# Side-chain replacements in a minibinder against an HPr domain

The target was an HPr domain-containing protein from unclassified Nitrospinota, possibly just one domain of it: METIAVIIKDELGLHAKPAFRLAQLANSFKSELLIENNERKVNGKSVLEILTLSANKGSEIKLVITGEDEKNAADGLKKLLNDSLGEGNGK

The starting design was a 76-residue minibinder: PPALYRIIRNAELRQIVNERLFEADETMLPGETRTIRIAHDGETFIFDIRKLENGDYKIRFSASGDPDDVYDLSLQ

Backbone model:
């Protein structure tokens, strides 16, 4: 089991473009992905569920990755989150 | 959003919706608009998608049972 925590720095929060990219990358791995924001938990392979999180700037989201390729999945997801959400990608 | 929960609680419908949204993401060009209609149990779920020039999306959701309840899934 791999765990990633990120504080969202993007002014638009977890908006549609990064939501699609996140779900698409998650679906390329065999591992399951759960995304947590406060008390909400959603399937990270589902774009629709990710969009319902309403994770705004300043929110902490936690990714829980479980599976045979969980380490590779965590590495890829961590890079995507830092590039898209944690580093102010929406400029 | 009652109609949205009807999708989320139905594993088959959830998967159908997710696949259709991914297909749109892979094929839409900047500036394109697309309407996805999914018929299930006598109800039609509607996603109106616009791909912006910067690659982001505006997504509005509605259902035939609640046509006046339009939800903005893209959050600005």
């Amino acid at each position: 089991m791999e765990t990633i925590a990120v504080i969202i720095k993007d002014e638009l929060g977890l908006h549609a473009k990064p939501a699609f990219r996140l779900a698409q990358l998650a679906n390329s791995f065999k591992s399951e992905l759960l995304i947590e924001n406060n008390e909400r938990k959603v399937n990270g392979k589902s774009v629709l569920e990710i969009l319902t999180l309403s994770a705004n700037k300043g929110s902490e989201i936690k990714l829980v990755i479980t599976g045979e390729d969980e380490k590779n999945a965590a590495d890829g997801l961590k890079k995507l989150l830092n590039d898209s959400l944690g580093e102010g990608n929406g400029k | 959003p009652p109609a949205l929960y009807r999708i989320i609680r139905n594993a088959e419908l959830r998967q159908i919706v997710n696949e259709r949204l991914f297909e749109a993401d892979e094929t839409m060009l900047p500036g394109e608009t697309r309407t996805i209609r999914i018929a299930h149990d006598g109800e039609t779920f509607i996603f109106d998608i616009r791909k912006l020039e910067n690659g982001d999306y505006k997504i509005r959701f509605s259902a035939s049972g609640d046509p006046d309840d339009v939800y903005d899934l893209s959050l600005q």

The site covered two helical stretches of the target, one bearing Ala16, Lys17, Phe20, Ala23 and Gln24, the other Val47, Leu48, Glu49, Leu51 and Thr52. Neighboring loops supplied His15, Lys45, Ser46 and Ser54. The binder faced this surface with two helices, parts of its strands and nearby loops.

All structures and outcomes here were computed from modelled interfaces, not measured. Each mutant was compared with the parent sequence, meaning the best design up to that point.

## 1. Ile8Leu

Ile8, in the binder's first helix, only grazed the target's Thr52. With Ile8Leu in place, the binder was predicted to bind better. Leu8 packed against both Leu48 and Thr52 of the target, although binder Ile7 lost its packing on Leu48. Leucine branches farther from the backbone than isoleucine, which probably helped it reach this nonpolar surface. The mutant became the parent sequence.

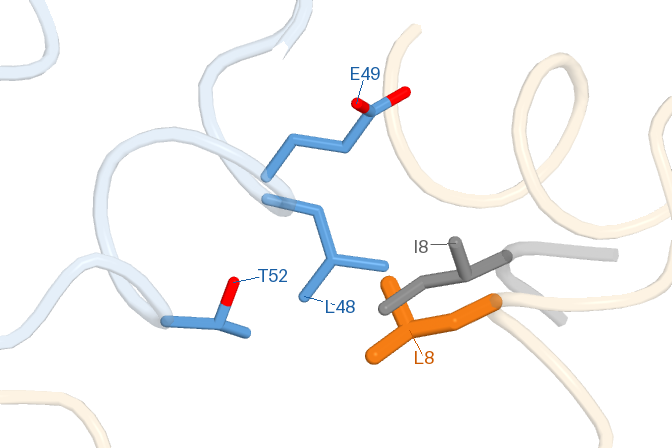
Ile8Leu near target Leu48, Glu49 and Thr52, with the old side chain gray, the new one orange and target residues blue. Here and below, any dashes link polar atoms that lie close in one sampled model; only those that persist from model to model count as bonds in the text.

## 2. Leu21Ile

The binder was next changed by Leu21Ile, in its second helix, where leucine lay against the target's Phe20 and Val47. What followed was a large impairment of predicted binding. Ile21 touched the same residues, so the contacts did not explain the loss. Branching next to the backbone may have fitted poorly here or strained the helix.

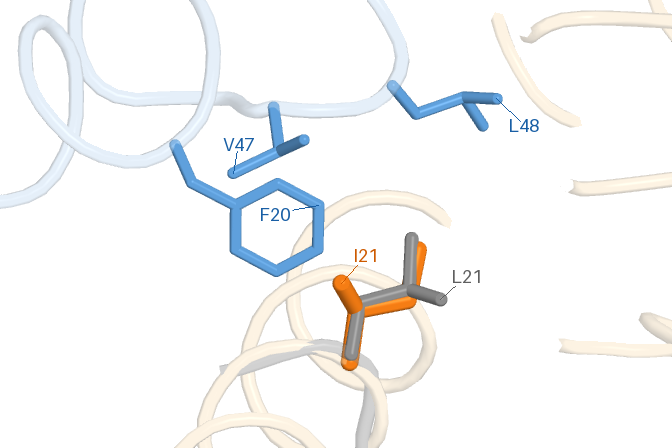
Leu21Ile beside target Phe20, Val47 and Leu48.

## 3. Leu8Ser

Binder Leu8 rested on the target's Leu48 and Thr52. For Leu8Ser, computed binding was sharply down. Serine gave up that packing and hydrogen-bonded to target Glu49. Binder Phe47 gained contact with target Leu48, but Val17 lost it, and binder Asn18 stopped packing on target Ser46. A small polar group was apparently a poor substitute for nonpolar bulk.

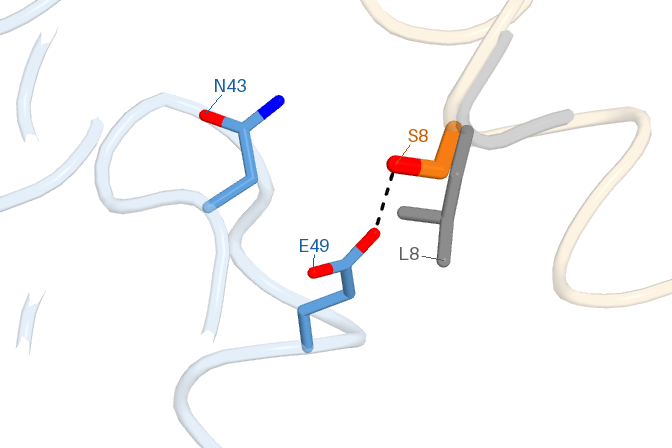
Leu8Ser with target Asn43 and Glu49, the old binder overlaid on the new pose.

## 4. Gly55Glu

Gly55, in the binder's third strand, had only a glancing contact with target Lys17. With Gly55Glu, the binder was expected to bind about as well as before. The glutamate brushed the target's Lys17 and Arg21 without forming a salt bridge, suggesting that opposite charges gain little from loose proximity. Glycine was kept.

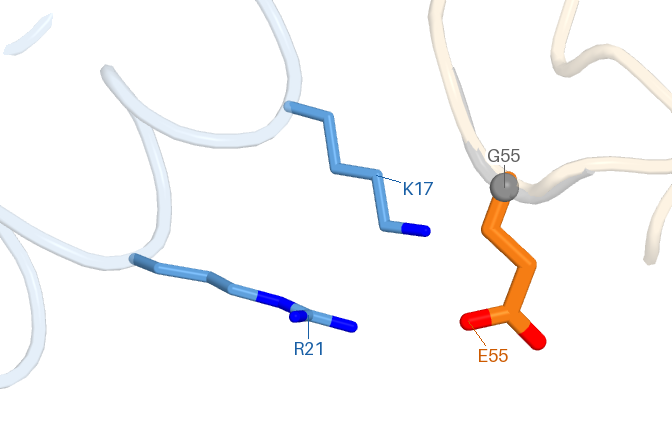
Gly55Glu near target Lys17 and Arg21.

## 5. Tyr57Phe

Tyr57Phe removed the hydroxyl from a ring in the binder's third strand that packed on target Ala16 and Phe20. The result was weaker predicted binding. Phenylalanine retained both contacts, leaving the cause unclear. The hydroxyl may have helped position the ring or suited a partly exposed edge.

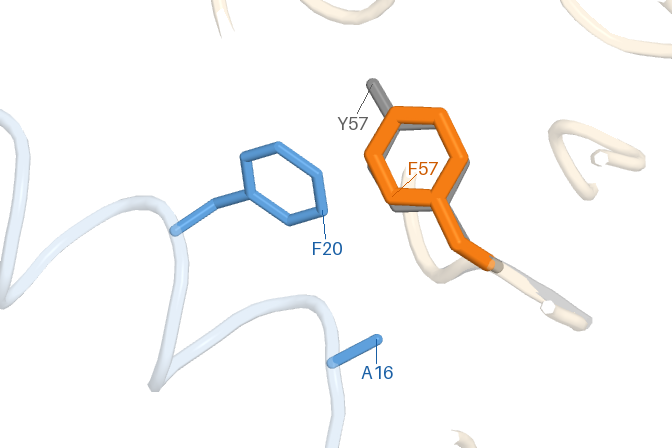
Tyr57Phe against target Ala16 and Phe20.

## 6. Ile59Val

Farther along that strand, binder Ile59 also packed on target Phe20. The prediction for Ile59Val was a drop in binding. Valine, one carbon shorter, made no consistent contact with the target and seemingly could not reach the ring. New packing of binder Phe47 on target Leu48, and of binder Leu73 on target Leu51, did not make up the difference.

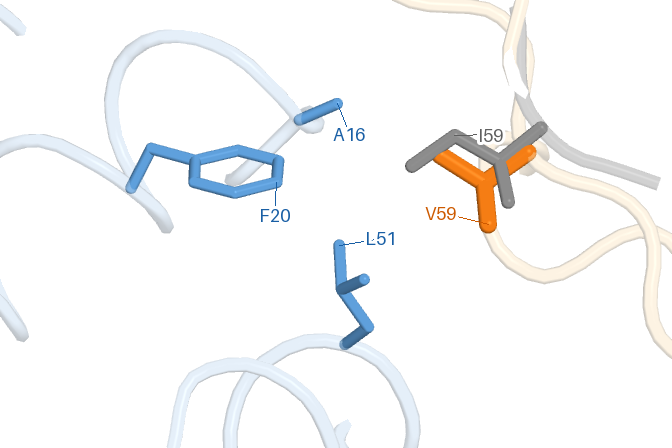
Ile59Val with target Ala16, Phe20 and Leu51.

## 7. Asp56Thr

Asp56, in the binder's third strand, hydrogen-bonded to target His15 and the backbone of target Lys17, and packed against both. With Asp56Thr in place, modelled binding was much worse. Threonine kept the His15 contacts but lost those with Lys17, and binder Asn54 lost its own backbone hydrogen bond to Lys17. Binder Ile7 regained packing on target Leu48. A carboxylate can accept hydrogen bonds through both oxygens, and a lone hydroxyl probably could not bridge the same partners.

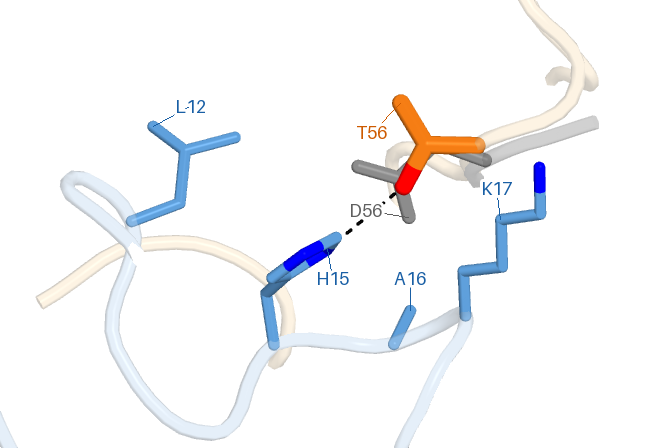
Asp56Thr among target Leu12, His15, Ala16 and Lys17.

## 8. Leu21Phe

Leu21Phe put an aromatic ring where binder Leu21 met target Phe20 and Val47. It had essentially no net effect on predicted binding. Phe21 kept both contacts, while binder Ile7 and Phe47 gained packing on target Leu48, and binder Leu8 on target Glu49. Since phenylalanine was tolerated and isoleucine was not, shape near the backbone probably mattered more than size. Leucine stayed.

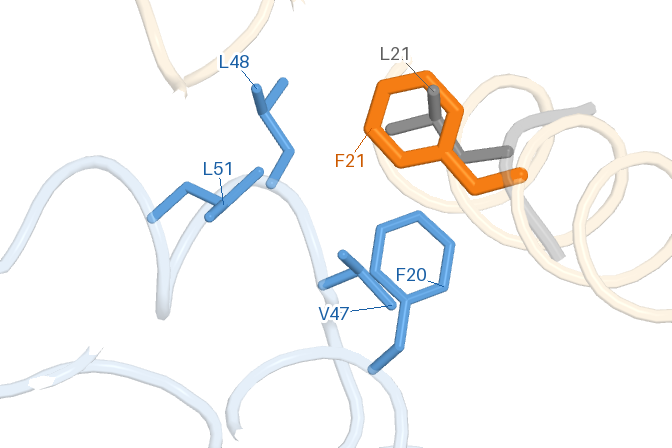
Leu21Phe with target Phe20, Val47, Leu48 and Leu51.

## 9. Asn54Asp

Asn54, in a binder loop, hydrogen-bonded through its backbone to target Lys17. For Asn54Asp, computed binding was flat. The bond persisted, as one might expect of an interaction that does not use the side chain. The replacement was not carried forward.

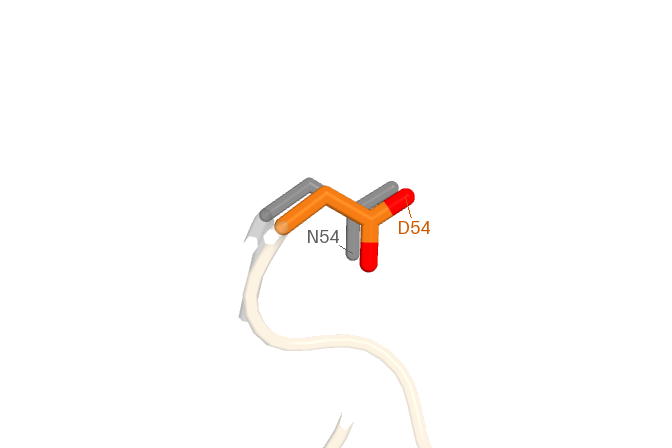
Asn54Asp, with no target residue close enough to be drawn.

## 10. Asp56Ala

Binder Asp56 linked target His15 to the backbone of target Lys17. With Asp56Ala, the binder was predicted to bind far more weakly. Alanine made neither hydrogen bond and only skimmed target Leu12, while binder Asn18 lost its packing on target Ser46. Binder Ile7 and Phe47 picked up target Leu48, and binder Leu8 picked up target Glu49, without rescuing the result. Together with the threonine mutant, this pointed to the carboxylate as an anchor.

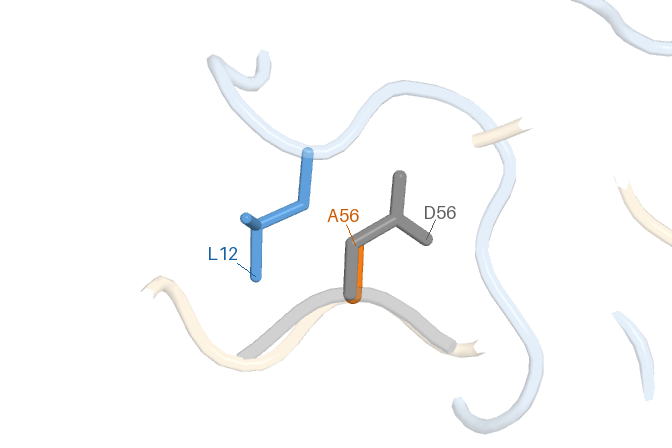
Asp56Ala near target Leu12, the old binder overlaid on the new pose.

## 11. Asn18Asp

Asn18Asp added a negative charge to the binder's second helix. The asparagine had packed on and hydrogen-bonded to target Ser46, with further bonds to the backbone of target Val47 and Leu48. What followed was an enhancement of predicted binding.

Asp18 kept the same partners, so the gain probably lay in the quality of the bonds. Val47 and Leu48 begin a target helix, where free backbone NH groups and a partial positive charge generally favor a carboxylate over a neutral amide. This mutant, which also carried Leu8, became the parent sequence.

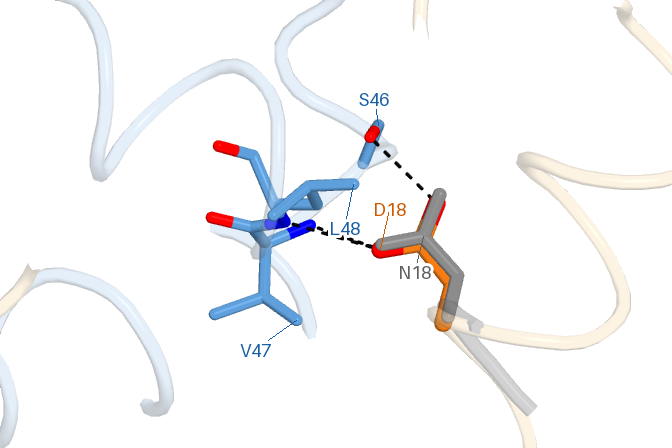
Asn18Asp facing target Ser46, Val47 and Leu48.

## 12. Asp25Asn

Asp25, in the binder's second helix, leaned on target Phe20. The prediction for Asp25Asn was little change in binding. The similarly shaped asparagine packed on the same ring, suggesting that charge mattered little here. Aspartate was retained.

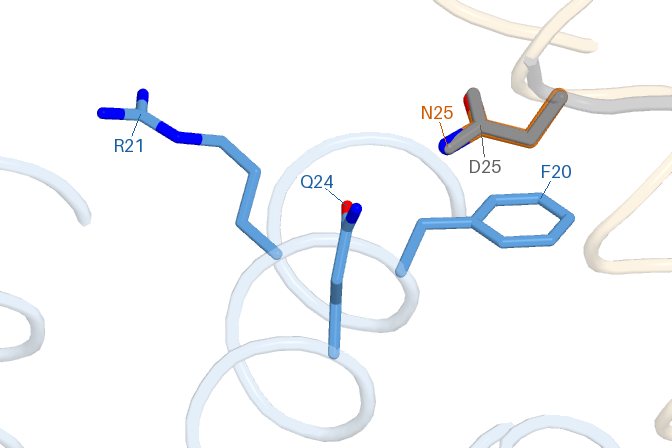
Asp25Asn near target Phe20, Arg21 and Gln24.

## 13. Asn54Asp with Asp18 present

Binder Asn54 still made its backbone hydrogen bond to target Lys17 in the new parent sequence. With Asn54Asp in this background, expected binding was again about the same. The bond survived once more, consistent with a main-chain role, and asparagine remained.

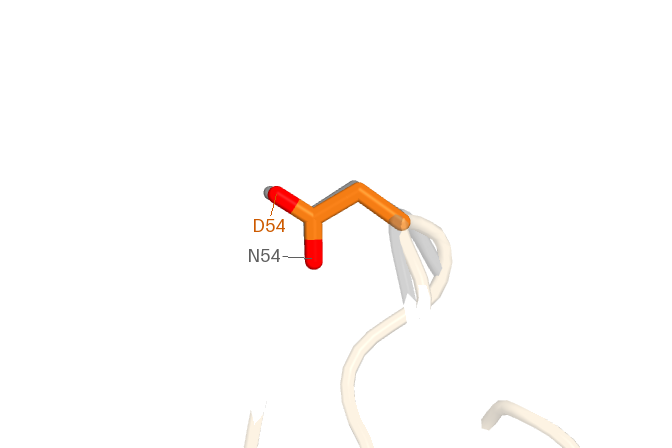
Asn54Asp, with no target residue near enough to appear.

## 14. Asp18Ser

Asp18Ser shortened the binder side chain that bonded to target Ser46 and the backbone of target Val47 and Leu48. Predicted binding suffered badly. Serine made none of those hydrogen bonds and only brushed target Lys45, Ser46 and Val47. Binder Phe22 also lost contact with target Val47, though binder Leu73 reached target Leu48. Serine was probably too short to span a gap that both asparagine and aspartate could cross.

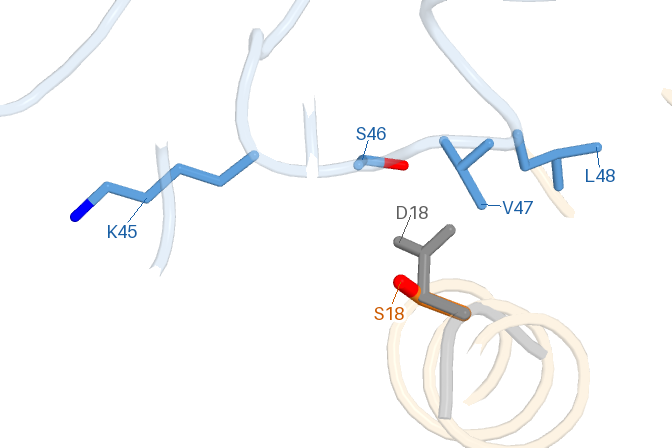
Asp18Ser with target Lys45, Ser46, Val47 and Leu48.

## 15. Pro30Leu

Pro30 sat in a binder loop without any lasting target contact. For Pro30Leu, modelled binding held level. Leucine did not engage the target either, presumably because the position lay outside the interface. Proline was kept.

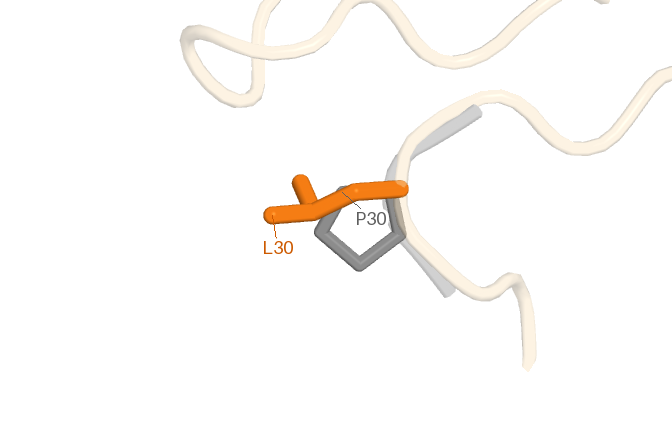
Pro30Leu, with no target residue within drawing range.

## 16. Phe22Val

Phe22, in the binder's second helix, spread across target Phe20, Ala23, Gln24 and Val47. With Phe22Val in place, the binder was predicted to bind about equally well. Yet valine only grazed Phe20, and binder Gln76 stopped packing on target Ser54. The contacts did not account for this tolerance, and the ring may have contributed less than its footprint suggested. The parent sequence kept Phe22.

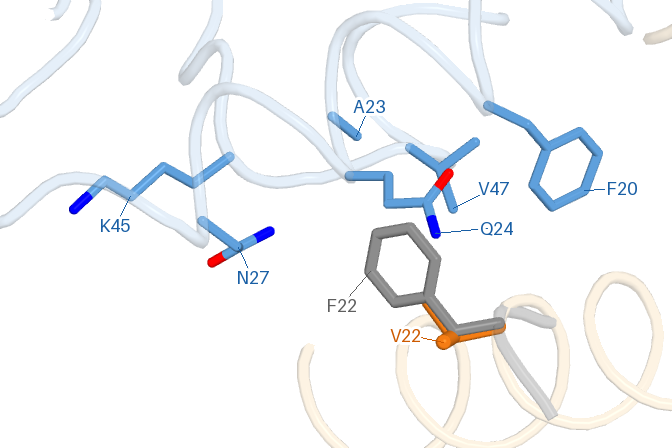
Phe22Val with target Phe20, Ala23, Gln24, Asn27, Lys45 and Val47.

## 17. Ile7Gln

Ile7Gln placed a polar side chain in the binder's first helix, where isoleucine made only faint contact with target Leu48. The consequence was poorer predicted binding, even though glutamine packed on Leu48. The contacts alone did not explain this. An amide beside a nonpolar group may have been costly, or isoleucine may have supported the binder's own fold.

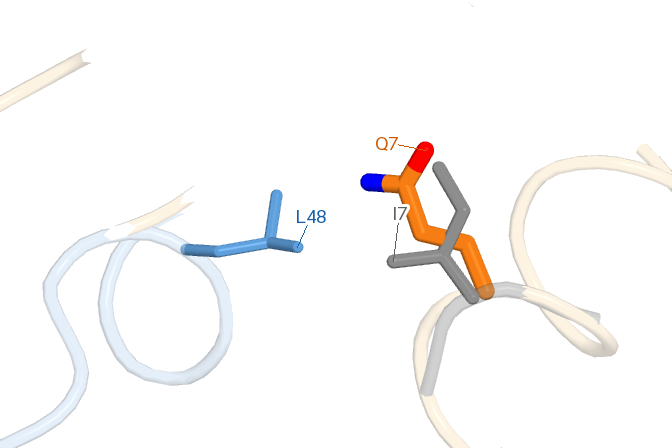
Ile7Gln beside target Leu48.

## The resulting design

The best design carried Ile8Leu + Asn18Asp. Its interface was modelled with confidence, and its predicted binding was far better than that of the starting design.

Its sequence was: PPALYRILRNAELRQIVDERLFEADETMLPGETRTIRIAHDGETFIFDIRKLENGDYKIRFSASGDPDDVYDLSLQ

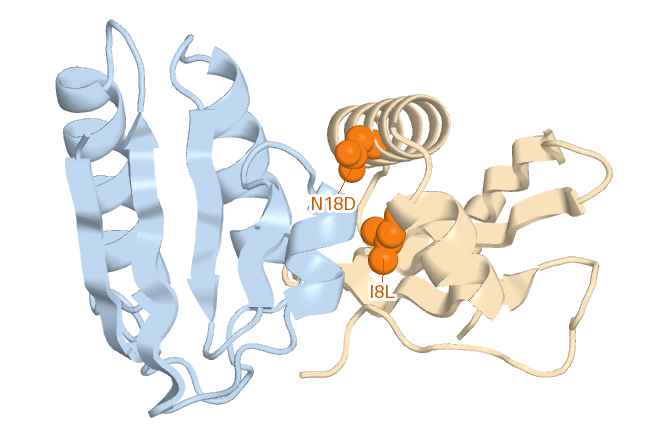
The whole final complex, with the target pale blue, the binder pale orange and the side chains that differ from the start as orange spheres.

## What this target wants from a binder

The predictions favored two aspartate anchors, each bonding to both a side chain and the backbone of the target. Binder Asp18 engaged target Ser46, Val47 and Leu48, while binder Asp56 engaged target His15 and Lys17. Asparagine was second best at position 18. Serine there, and threonine or alanine at 56, brought large predicted losses.

Alongside the anchors, the predictions favored nonpolar cover for the target's Leu48 and Phe20. Near Leu48, that meant leucine at binder position 8 and isoleucine over glutamine at 7. Around Phe20, it meant leucine or phenylalanine at binder position 21, tyrosine at 57 and the full reach of isoleucine at 59. Replacements to avoid included serine at 8, isoleucine at 21, phenylalanine at 57 and valine at 59.

Binder positions 22, 25, 30, 54 and 55 tolerated the replacements tried, with no predicted benefit. The salt bridge from binder Arg14 to target Glu49 was present in both the starting and final designs, but its importance went untested.